Designing a minibinder against a DUF1868 domain-containing protein

The surface in question belongs to a DUF1868 domain-containing protein from Macrostomum lignano. It is made mostly of loops, with a few strand residues between them, and it mixes lysine and arginine side chains with prolines and aromatic rings. A 76-residue minibinder covers it.

Target sequence: MEQQPHPISPKIDSTGAWSYFPGVTVICPLPAESRRRLESAAERALAAQPTLSRYFAPLPAASYHVTIAGVTKRGRTATRSDWLGTVRAKTAAGWPELADNLRRMQLKPAVVFKRFFSPNASIVGFDVALADESQNQLIEEARRLVCEGGKLPQYQALHCTLGYQYQRIPAAEEQVVKSELAAVQASVRQALLAEPPVMQLEAARLCWYRGMVQFIEWDGRSVPEELVADREVGSSLANYM

Starting binder: MIIVVTKKELIDYFDQYADFYDEEKKILEKMSNKELLKILSDVFEIDNVEIEGDDDDDDDEEALKYMINILIMYLY

Co-folded model of the target and the binder:
């Protein structure tokens, strides 16, 4: 059992309240119909579980998306002053061009459910696969717009996160939690495999966020106040609990 | 095709995602090459990598679980 200065996740505090965790990312939202179905099948279903809900918090279905590439986030060790300098530099050059390029690209991947995350993981969610391999080159192009090359590829499975663990699960409750999770997963699978089973994601866009519950598309030119708020990373956003 | 890296390069690769504290980096430096490659395989699905140099550190299952969880929390 951890009783330490660092929470289980930088994204959610030990009470289950979402944390200030600001950043910039390239995402494809799930289509509106999928988000609507998953509101019941995932968000509400997770919240309704009597044991699981004491250890995992559901994300709002409106936030569900597939990440193409993370761009920049405020690191745990970065001062606000350093972060503000980074944001100002990037809104002056870099992010506006990225936003323009993504809008022109109109990357709208078609995906299918692949598998749920491991039951031992500290997150709830699922991987997706491209319905058409030819779209992989467009995703790689989008990722090259975001990141520099290196020895190791910027390889990341396409995934959608549904919720985060905020408390350690006692050994005595692990089997009940697994059973409740399996029930939610069955609900999610049914919703995702409804006809048609292919999800046409919304177009990739540059987004800023202050925490995990909302991702806001913008043109990369202005400095959003909440992206550079006078708050510590990990502090509670309480207004989502 | 095998990609050859130093231990430091691999730790730096993980760090770009997790922004580790210094004490966490020290834990990574003490982990065996086998464990670091397991992180790369389990979290990033990259299996074609070798680490240069001798593997002179012991396995630590608790450290491995901790690092995998941290990376997953930051990546997802």
């Amino acid at each position: 059992m951890e009783q330490q200065p660092h929470p289980i996740s930088p994204k959610i505090d030990s009470t289950g309240a979402w944390s200030y965790f600001p950043g910039v990312t390239v995402i494809c939202p799930l289509p509106a119909e999928s988000r609507r179905r998953l509101e019941s099948a995932a968000e509400r279903a997770l919240a309704a579980q009597p044991t699981l809900s004491r250890y995992f918090a559901p994300l709002p279905a409106a936030s569900y998306h597939v990440t193409i590439a993370g761009v920049t986030k405020r690191g745990r060790t970065a001062t606000r002053s350093d972060w503000l300098g980074t944001v100002r530099a990037k809104t002056a050059a870099g992010w506006p061009e990225l936003a323009d390029n993504l809008r022109r690209m109109q990357l709208k991947p078609a995906v299918v459910f692949k598998r749920f995350f491991s039951p031992n993981a500290s997150i709830v969610g699922f991987d997706v696969a491209l319905a058409d391999e030819s779209q992989n080159q467009l995703i790689e192009e989008a990722r090259r717009l975001v990141c520099e090359g290196g020895k190791l590829p910027q390889y990341q499975a396409l995934h959608c996160t549904l919720g985060y663990q905020y408390q350690r699960i006692p050994a005595a409750e692990e089997q009940v939690v697994k059973s409740e999770l399996a029930a939610v997963q069955a609900s999610v699978r049914q919703a995702l495999l409804a006809e048609p089973p292919v999800m046409q994601l919304e177009a990739a866009r540059l987004c800023w966020y202050r925490g995990m519950v909302q991702f806001i598309e913008w043109d990369g030119r202005s400095v959003p106040e909440e992206l550079v708020a006078d708050r510590e990373v990990g502090s509670s956003l309480a207004n989502y609990m | 095709m095998i990609i050859v890296v130093t231990k430091k390069e691999l730790i730096d690769y993980f760090d770009q995602y997790a922004d580790f504290y210094d004490e966490e980096k020290k834990i990574l430096e003490k982990m065996s090459n086998k464990e670091l490659l397991k992180i790369l395989s389990d979290v990033f699905e990259i299996d074609n990598v070798e680490i240069e140099g001798d593997d002179d550190d012991d396995d630590d299952e608790e450290a491995l679980k901790y690092m995998i969880n941290i990376l997953i929390m930051y990546l997802y």

All structures and binding changes here come from a computational model that assesses predicted interfaces, and none is measured. Each step edits the template, meaning the best design so far, and is compared with it. Target residues are always labeled as such, and all others are the binder's.

Step 1 pairs Glu45Gly with Ile72Lys. Glu45, in a loop, rests on target Tyr155 and hydrogen-bonds to it, while Ile72, in the fourth helix, grazes target Ile123. In the model, the pair appears inconsequential for binding. Gly45 only brushes target Gln156, and Lys72 stays at the edge of target Ile123. The glutamate's contacts seem dispensable here, and the template is unchanged.

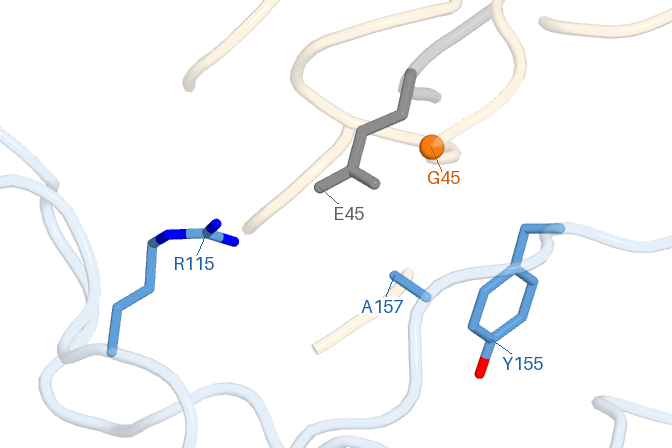
Glu45Gly near target Arg115, Tyr155 and Ala157, with the old side chain gray, the new one orange and target residues blue. Throughout, dashed lines are the polar contacts of just the one model drawn; some don't hold up in repeat predictions, and the text doesn't count them.

Step 2 makes Met73Val and Tyr74Trp in the fourth helix. Met73 lies against target Ser9 and Ser122. Tyr74 sits among target Pro10, Phe21, Lys73 and Arg76, hydrogen-bonding to the arginine. Note that these edits are expected to leave the complex about as strong as before, so the template stays. Val73 trades target Ser122 for Pro10, and Trp74 keeps the same neighbors without the hydrogen bond, which suggests that the tyrosine hydroxyl is optional.

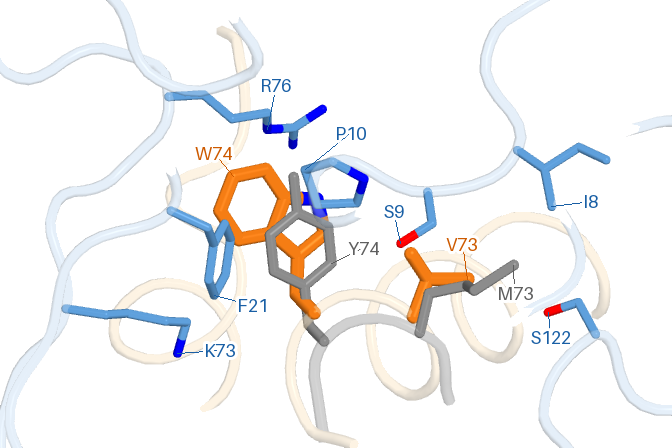
Tyr74Trp and Met73Val beside target Ser9, Pro10, Phe21, Lys73, Arg76 and Ser122.

Step 3 combines Asp19Glu, Val49Glu and Leu75Tyr. Asp19, in a loop, lies on target Gly75 and hydrogen-bonds with target Arg76 and Thr77. Val49, in the second strand, skims target Leu152, and the backbone of Leu75 bonds to target Gln156. The modeled complex suggests that the trio greatly loosens binding, and it is dropped. No reliable pose emerges, so new contacts cannot be read. A longer acid might misfit the target loop, or a charge might sit poorly beside leucine, but neither explanation is isolated.

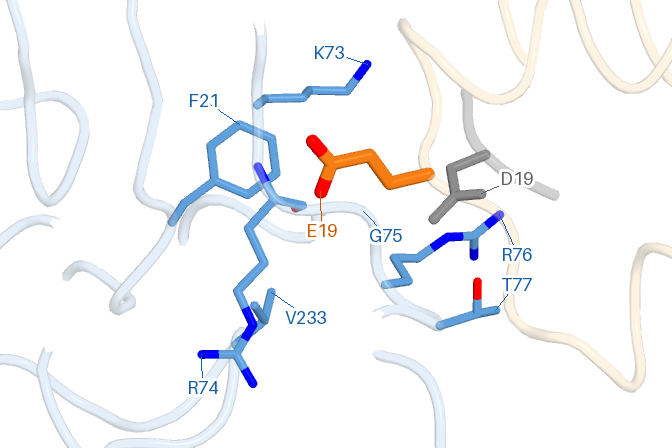
Asp19Glu, laid onto the template's pose, near target Gly75, Arg76 and Thr77.

Step 4 is Tyr76Gly, at the binder's C-terminus. The tyrosine lies against target Ile123 and His159, and its backbone hydrogen-bonds to target Thr161 and Tyr164. The predicted binding call is essentially unchanged, and tyrosine stays. Gly76 keeps the bond to target Tyr164, while the Leu75 backbone gains one to target His159. Backbone bonding may make up for the missing ring.

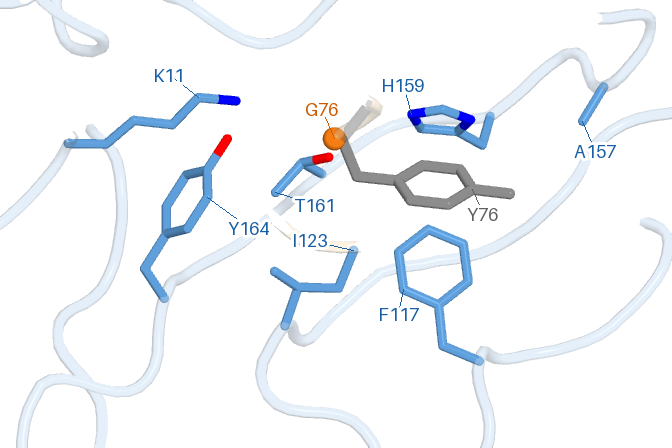
Tyr76Gly among target Phe117, Ile123, His159, Thr161 and Tyr164.

Step 5 brings Tyr21Trp, Glu45Gly and Tyr76Pro. Tyr21, in a loop, leans on target Arg76 and Thr77, Glu45 meets target Tyr155, and Tyr76 holds the terminal site just described. Taken together, the edits appear to disfavor binding in the model and are discarded. Trp21 keeps its partners, Gly45 has no lasting contact, and Pro76 moves to target Thr67 without the old backbone bonds. Proline restricts the backbone and lacks an amide hydrogen, making it a plausible but unproven cause.

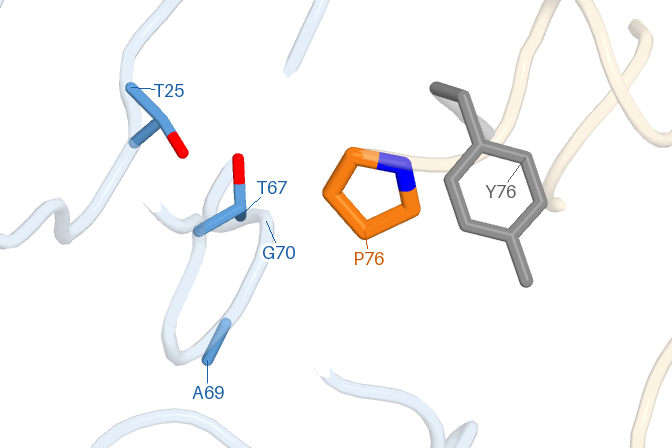
Tyr76Pro, with the old binder laid onto the new pose, near target Thr25, Thr67, Ala69 and Gly70.

Step 6 is Phe20Gln, at a loop residue that only just reaches target Arg76. With this edit, the binder is predicted to bind less strongly, so phenylalanine stays. Gln20 makes no stable contact, and its neighbors lose hydrogen bonds, Ala18 with target Arg76 and Asp19 with target Thr77. A hydrophobic side chain here may help shape the loop so that those neighbors can reach the target.

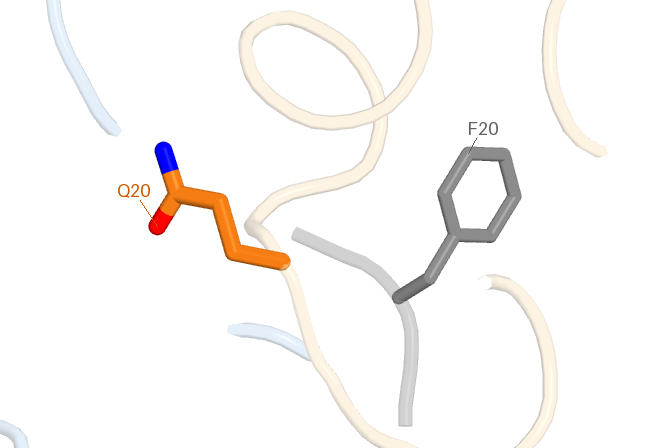
Phe20Gln, with the old binder laid onto the new pose and no target residue close enough to draw.

Step 7 is Ile70Tyr, in the fourth helix, where the isoleucine has no regular partner on the target. The edit appears beneficial to predicted binding and enters the template. Tyr70 reaches target His6, a natural partner for an aromatic ring. Elsewhere, Asp19 gains a salt bridge to target Arg76 while losing its bonds to target Thr77, and Phe20 replaces Ala18 in backbone bonding to that arginine. The gain may come from the ring contact, the resettled loop or both.

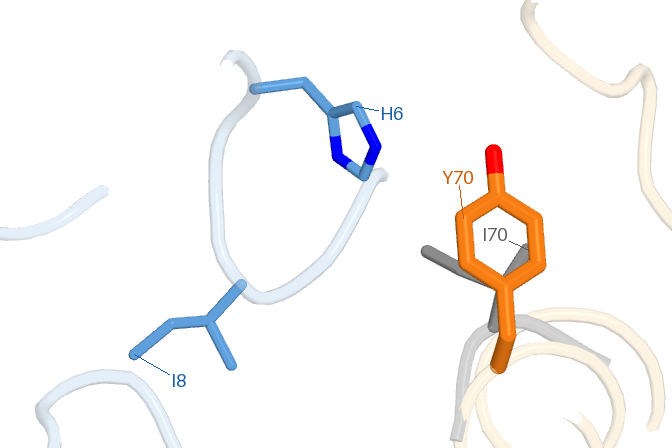
Ile70Tyr beside target His6 and Ile8.

Step 8 combines Phe44Val, Asn69Lys and Tyr74Met. Phe44, in the third helix, rests on target Tyr155 and pairs its backbone with that of target Gln156. Asn69, in the fourth, skirts target Asn120, Ala121 and Ser122, and Tyr74 covers target Pro10, Phe21 and Lys73. These edits are expected to leave the strength of the complex much the same, and none is kept. Val44 loses contact, the Lys69 backbone bonds to target Ser122, and Met74 retains target Pro10 and Phe21. The salt bridge to target Arg76 passes from Asp19 to Glu24, so gains and losses may cancel.

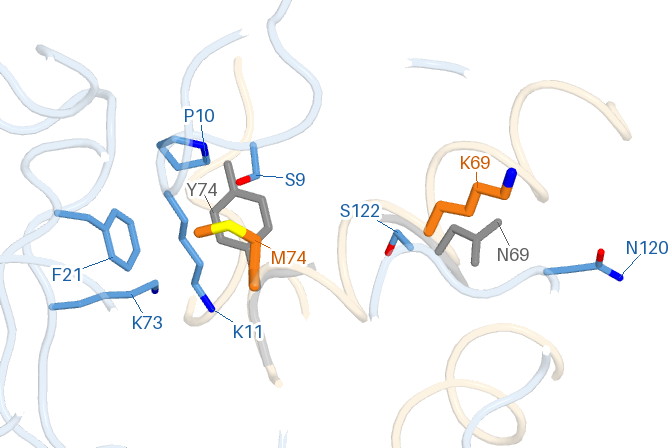
Tyr74Met and Asn69Lys near target Pro10, Phe21, Lys73, Asn120 and Ser122.

Step 9 makes Tyr13Gln, Asp19Ser and Glu45Asn. Tyr13, in the first helix, lies on target Leu152 and hydrogen-bonds to the backbone of target Pro153. Asp19 grips target Arg76, and Glu45 now forms a salt bridge with target Arg115. The modeled complex suggests much looser binding than the template's, and the set is rejected. Gln13 keeps only target Leu152, Ser19 only target Gly75, and Asn45 only a contact with target Ala157. Losing so many polar links together probably explains the drop, though their shares are unknown.

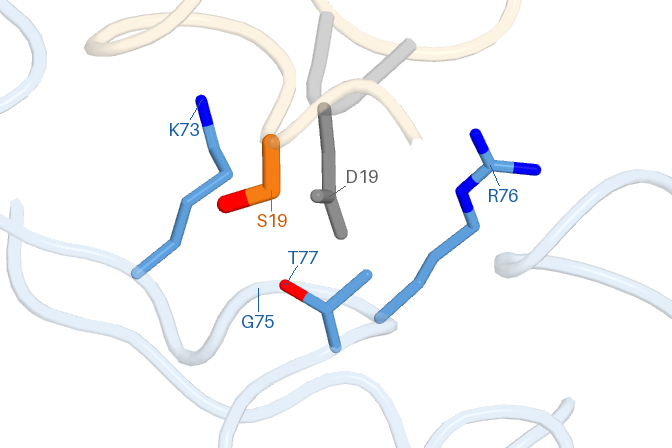
Asp19Ser near target Lys73, Gly75, Arg76 and Thr77.

Step 10 takes Asn69Lys alone, replacing the asparagine at the fringe of target Asn120, Ala121 and Ser122. The computed call is little changed from the template, which stands. Lys69 hydrogen-bonds to the backbone of target Asn120, but Glu24 and Tyr70 stop pressing on target His6, and Glu45 loses its salt bridge. The new bond may simply offset those losses.

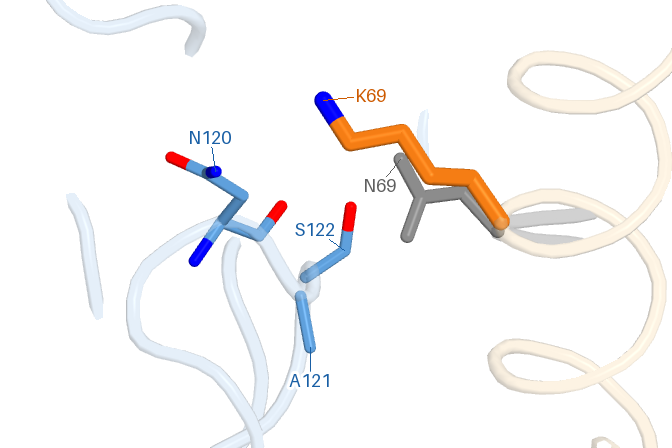
Asn69Lys beside target Asn120, Ala121 and Ser122.

Step 11 pairs Ala63Met with Tyr76Leu. Ala63, in the fourth helix, grazes target Met1, while Tyr76 sits against target Phe117, Ile123 and His159. Taken as a pair, the edits appear to disfavor modeled binding and are set aside. Met63 finds no partner, and Leu76 keeps the tyrosine's neighbors and backbone bonds. Tyr21 and Glu24 lose touch with target His6, but the contacts at the edited positions do not explain the result.

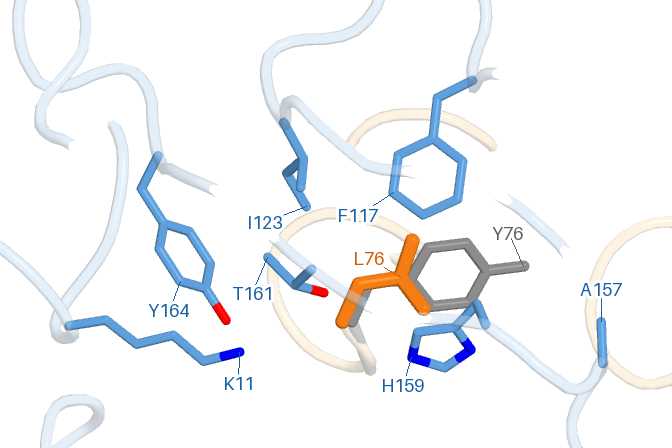
Tyr76Leu among target Phe117, Ile123, His159, Thr161 and Tyr164.

Step 12 combines Tyr66Phe, Met73Tyr and Tyr76Asp. Tyr66, in the fourth helix, touches target Met1 and Gln4. Met73 nestles among target Ile8, Ser9, Ser122 and Tyr164, with a backbone bond to target Lys11, and Tyr76 occupies the terminal site. Edited this way, the binder is predicted to bind far less strongly, so the template is retained. Phe66 shifts to target Pro5, Tyr73 reaches target Gln165 but loses the backbone bond, and Asp76 makes only glancing contacts. Asp19 also loses its salt bridge. Added bulk at 73, or a charge facing nonpolar residues at 76, could displace the binder's tail.

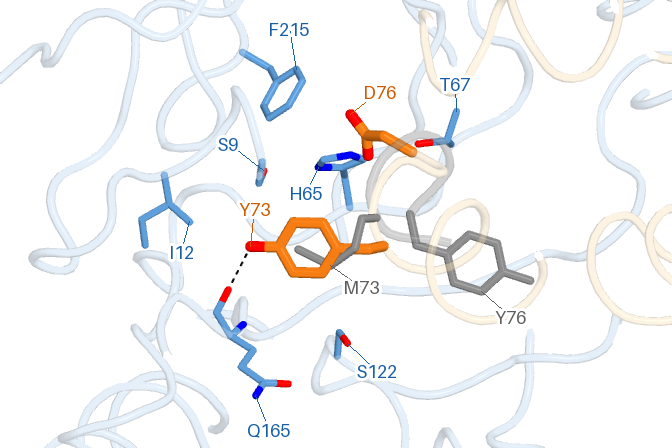
Met73Tyr and Tyr76Asp near target Ser9, His65, Thr67, Ser122 and Gln165.

Step 13 makes Gln16Lys, Phe20Leu and Ile72Lys. Gln16, in the first helix, brushes target Lys73, the Phe20 backbone bonds to target Arg76, and Ile72 now rests on target Ile123. The set appears beneficial to computed binding, and all three edits join the template. Both lysines make only light contact, Leu20 preserves the backbone bond, and Tyr76 gains target Ala157. These small shifts do not clearly account for the gain. Leucine does keep position 20 hydrophobic, consistent with the idea from step 6.

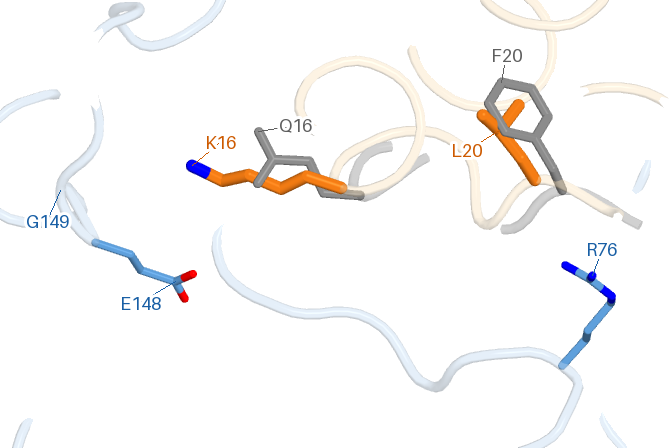
Phe20Leu and Gln16Lys near target Arg76, Glu148 and Gly149.

Step 14 pairs Asp58Glu with Tyr74Met. Asp58 is a loop residue without a settled target contact, and Tyr74 lies on target Pro10 and Phe21, its backbone bonded to target Lys11. The complex is expected to be about as strong as before, and neither edit is adopted. Glu58 is likewise unengaged, while Met74 keeps target Pro10 and the backbone bond, which may be enough here.

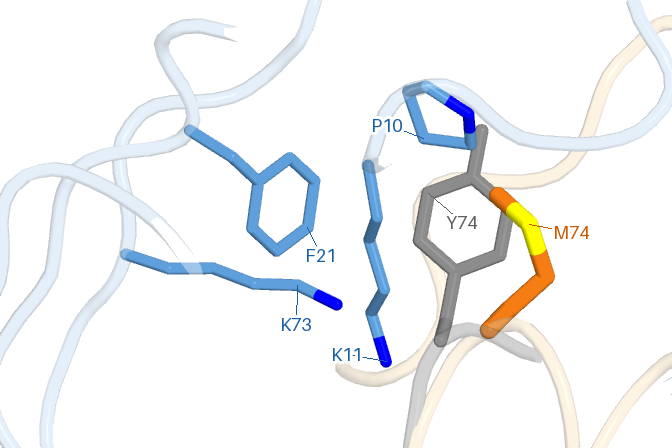
Tyr74Met with target Pro10, Lys11, Phe21 and Lys73.

Step 15 isolates Tyr74Met, again removing the ring from target Pro10 and Phe21. The modeled complex suggests no real change in binding, so tyrosine remains. Met74 touches target Pro10, and its backbone bonds to target Lys11 and Lys73. With tryptophan also tolerated earlier, the site seems to accept various large, mostly nonpolar side chains.

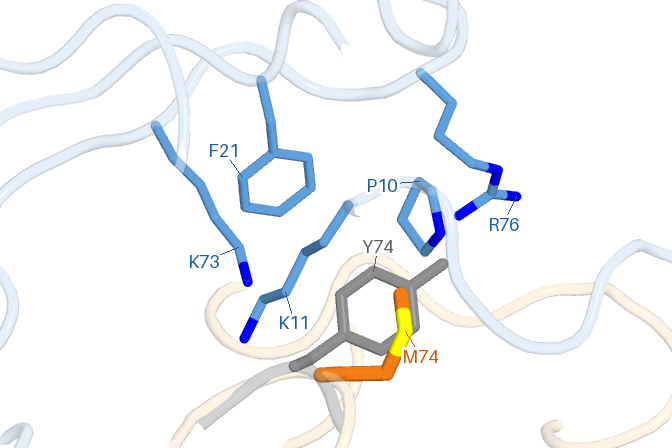
Tyr74Met among target Pro10, Lys11, Phe21, Lys73 and Arg76.

Step 16 pairs Leu28Ala with Phe44Val. Leu28, in the second helix, has no persistent target contact, and Phe44 meets target Tyr155 and the backbone of target Gln156. The predicted binding call is improved, and both edits pass into the template. Ala28 remains out of contact, while Val44 fits against target Pro153 and Tyr155. Val43 gains a backbone pairing with target Ala157, and Leu75 and Tyr76 settle on target Gln156, although some contacts with target Lys73 and Lys151 fade. A smaller side chain may let this stretch seat better, but Phe44Val also belonged to the neutral set of step 8, so it cannot take sole credit.

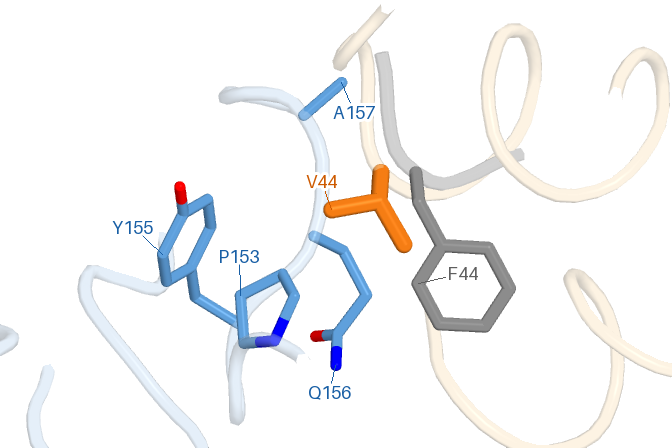
Phe44Val beside target Pro153, Tyr155, Gln156 and Ala157.

Step 17 combines Leu20Tyr, Lys26Glu and Tyr76Ile. The Leu20 backbone bonds to target Arg76, Lys26 in the second helix has no regular target partner, and Tyr76 lies among target Phe117, Ile123, Gln156 and His159. Taken together, these edits appear to strongly disfavor binding in the prediction and are not kept. The model finds no trustworthy pose. Disturbing both the loop and the tail may be too much, but the cause remains unresolved.

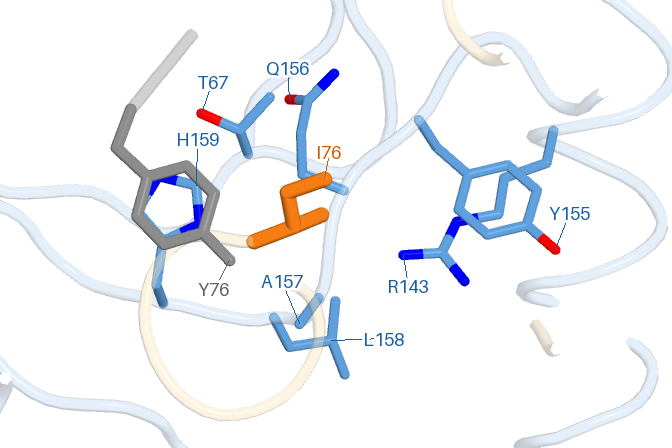
Tyr76Ile, laid onto the template's pose, near target Tyr155, Gln156, Ala157 and His159.

The best design overall is the template from step 16, carrying Gln16Lys, Phe20Leu, Leu28Ala, Phe44Val, Ile70Tyr and Ile72Lys. It is predicted to bind far better than the starting binder, and its interface is modeled with confidence.

Final binder: MIIVVTKKELIDYFDKYADLYDEEKKIAEKMSNKELLKILSDVVEIDNVEIEGDDDDDDDEEALKYMINYLKMYLY

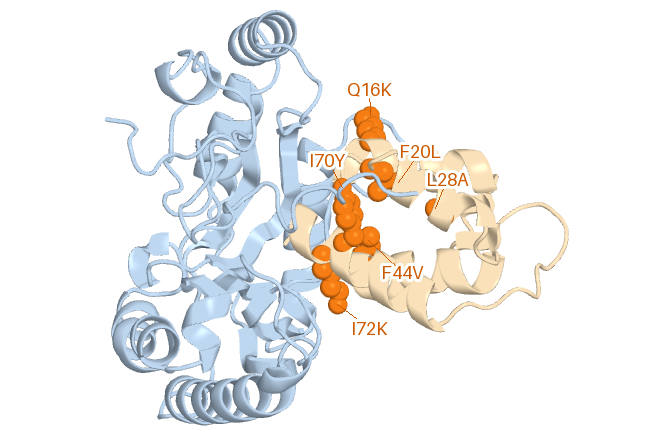
The final complex, with the target pale blue, the binder pale orange and side chains that differ from the start as orange spheres.

What does this target want? The predictions favor a loop fitted to target Arg76, with aspartate at binder position 19 and a hydrophobic residue, leucine or phenylalanine, at 20. They favor tyrosine at 70, which joins Tyr21 and Glu24 around target His6. The best design covers target Leu152, Pro153 and Tyr155 with the mostly nonpolar Val5, Tyr13, Val44, Ile46 and Val49, and pairs Glu9 with target Lys151. Its tail holds backbone bonds from Met73 and Tyr74 to target Lys11, and from Tyr76 to target Thr161 and Tyr164. Position 74 accepts several bulky side chains, and position 69 takes asparagine or lysine.

The predictions argue against glutamine at 20, the only setback traced to a single edit. They also counsel caution in replacing Asp19 or Tyr13, enlarging Met73, or putting proline, aspartate, leucine or isoleucine at 76, although each of these came with other edits. Since glycine alone is tolerated at 76, preserving the tail's backbone bonding may matter more than filling that site.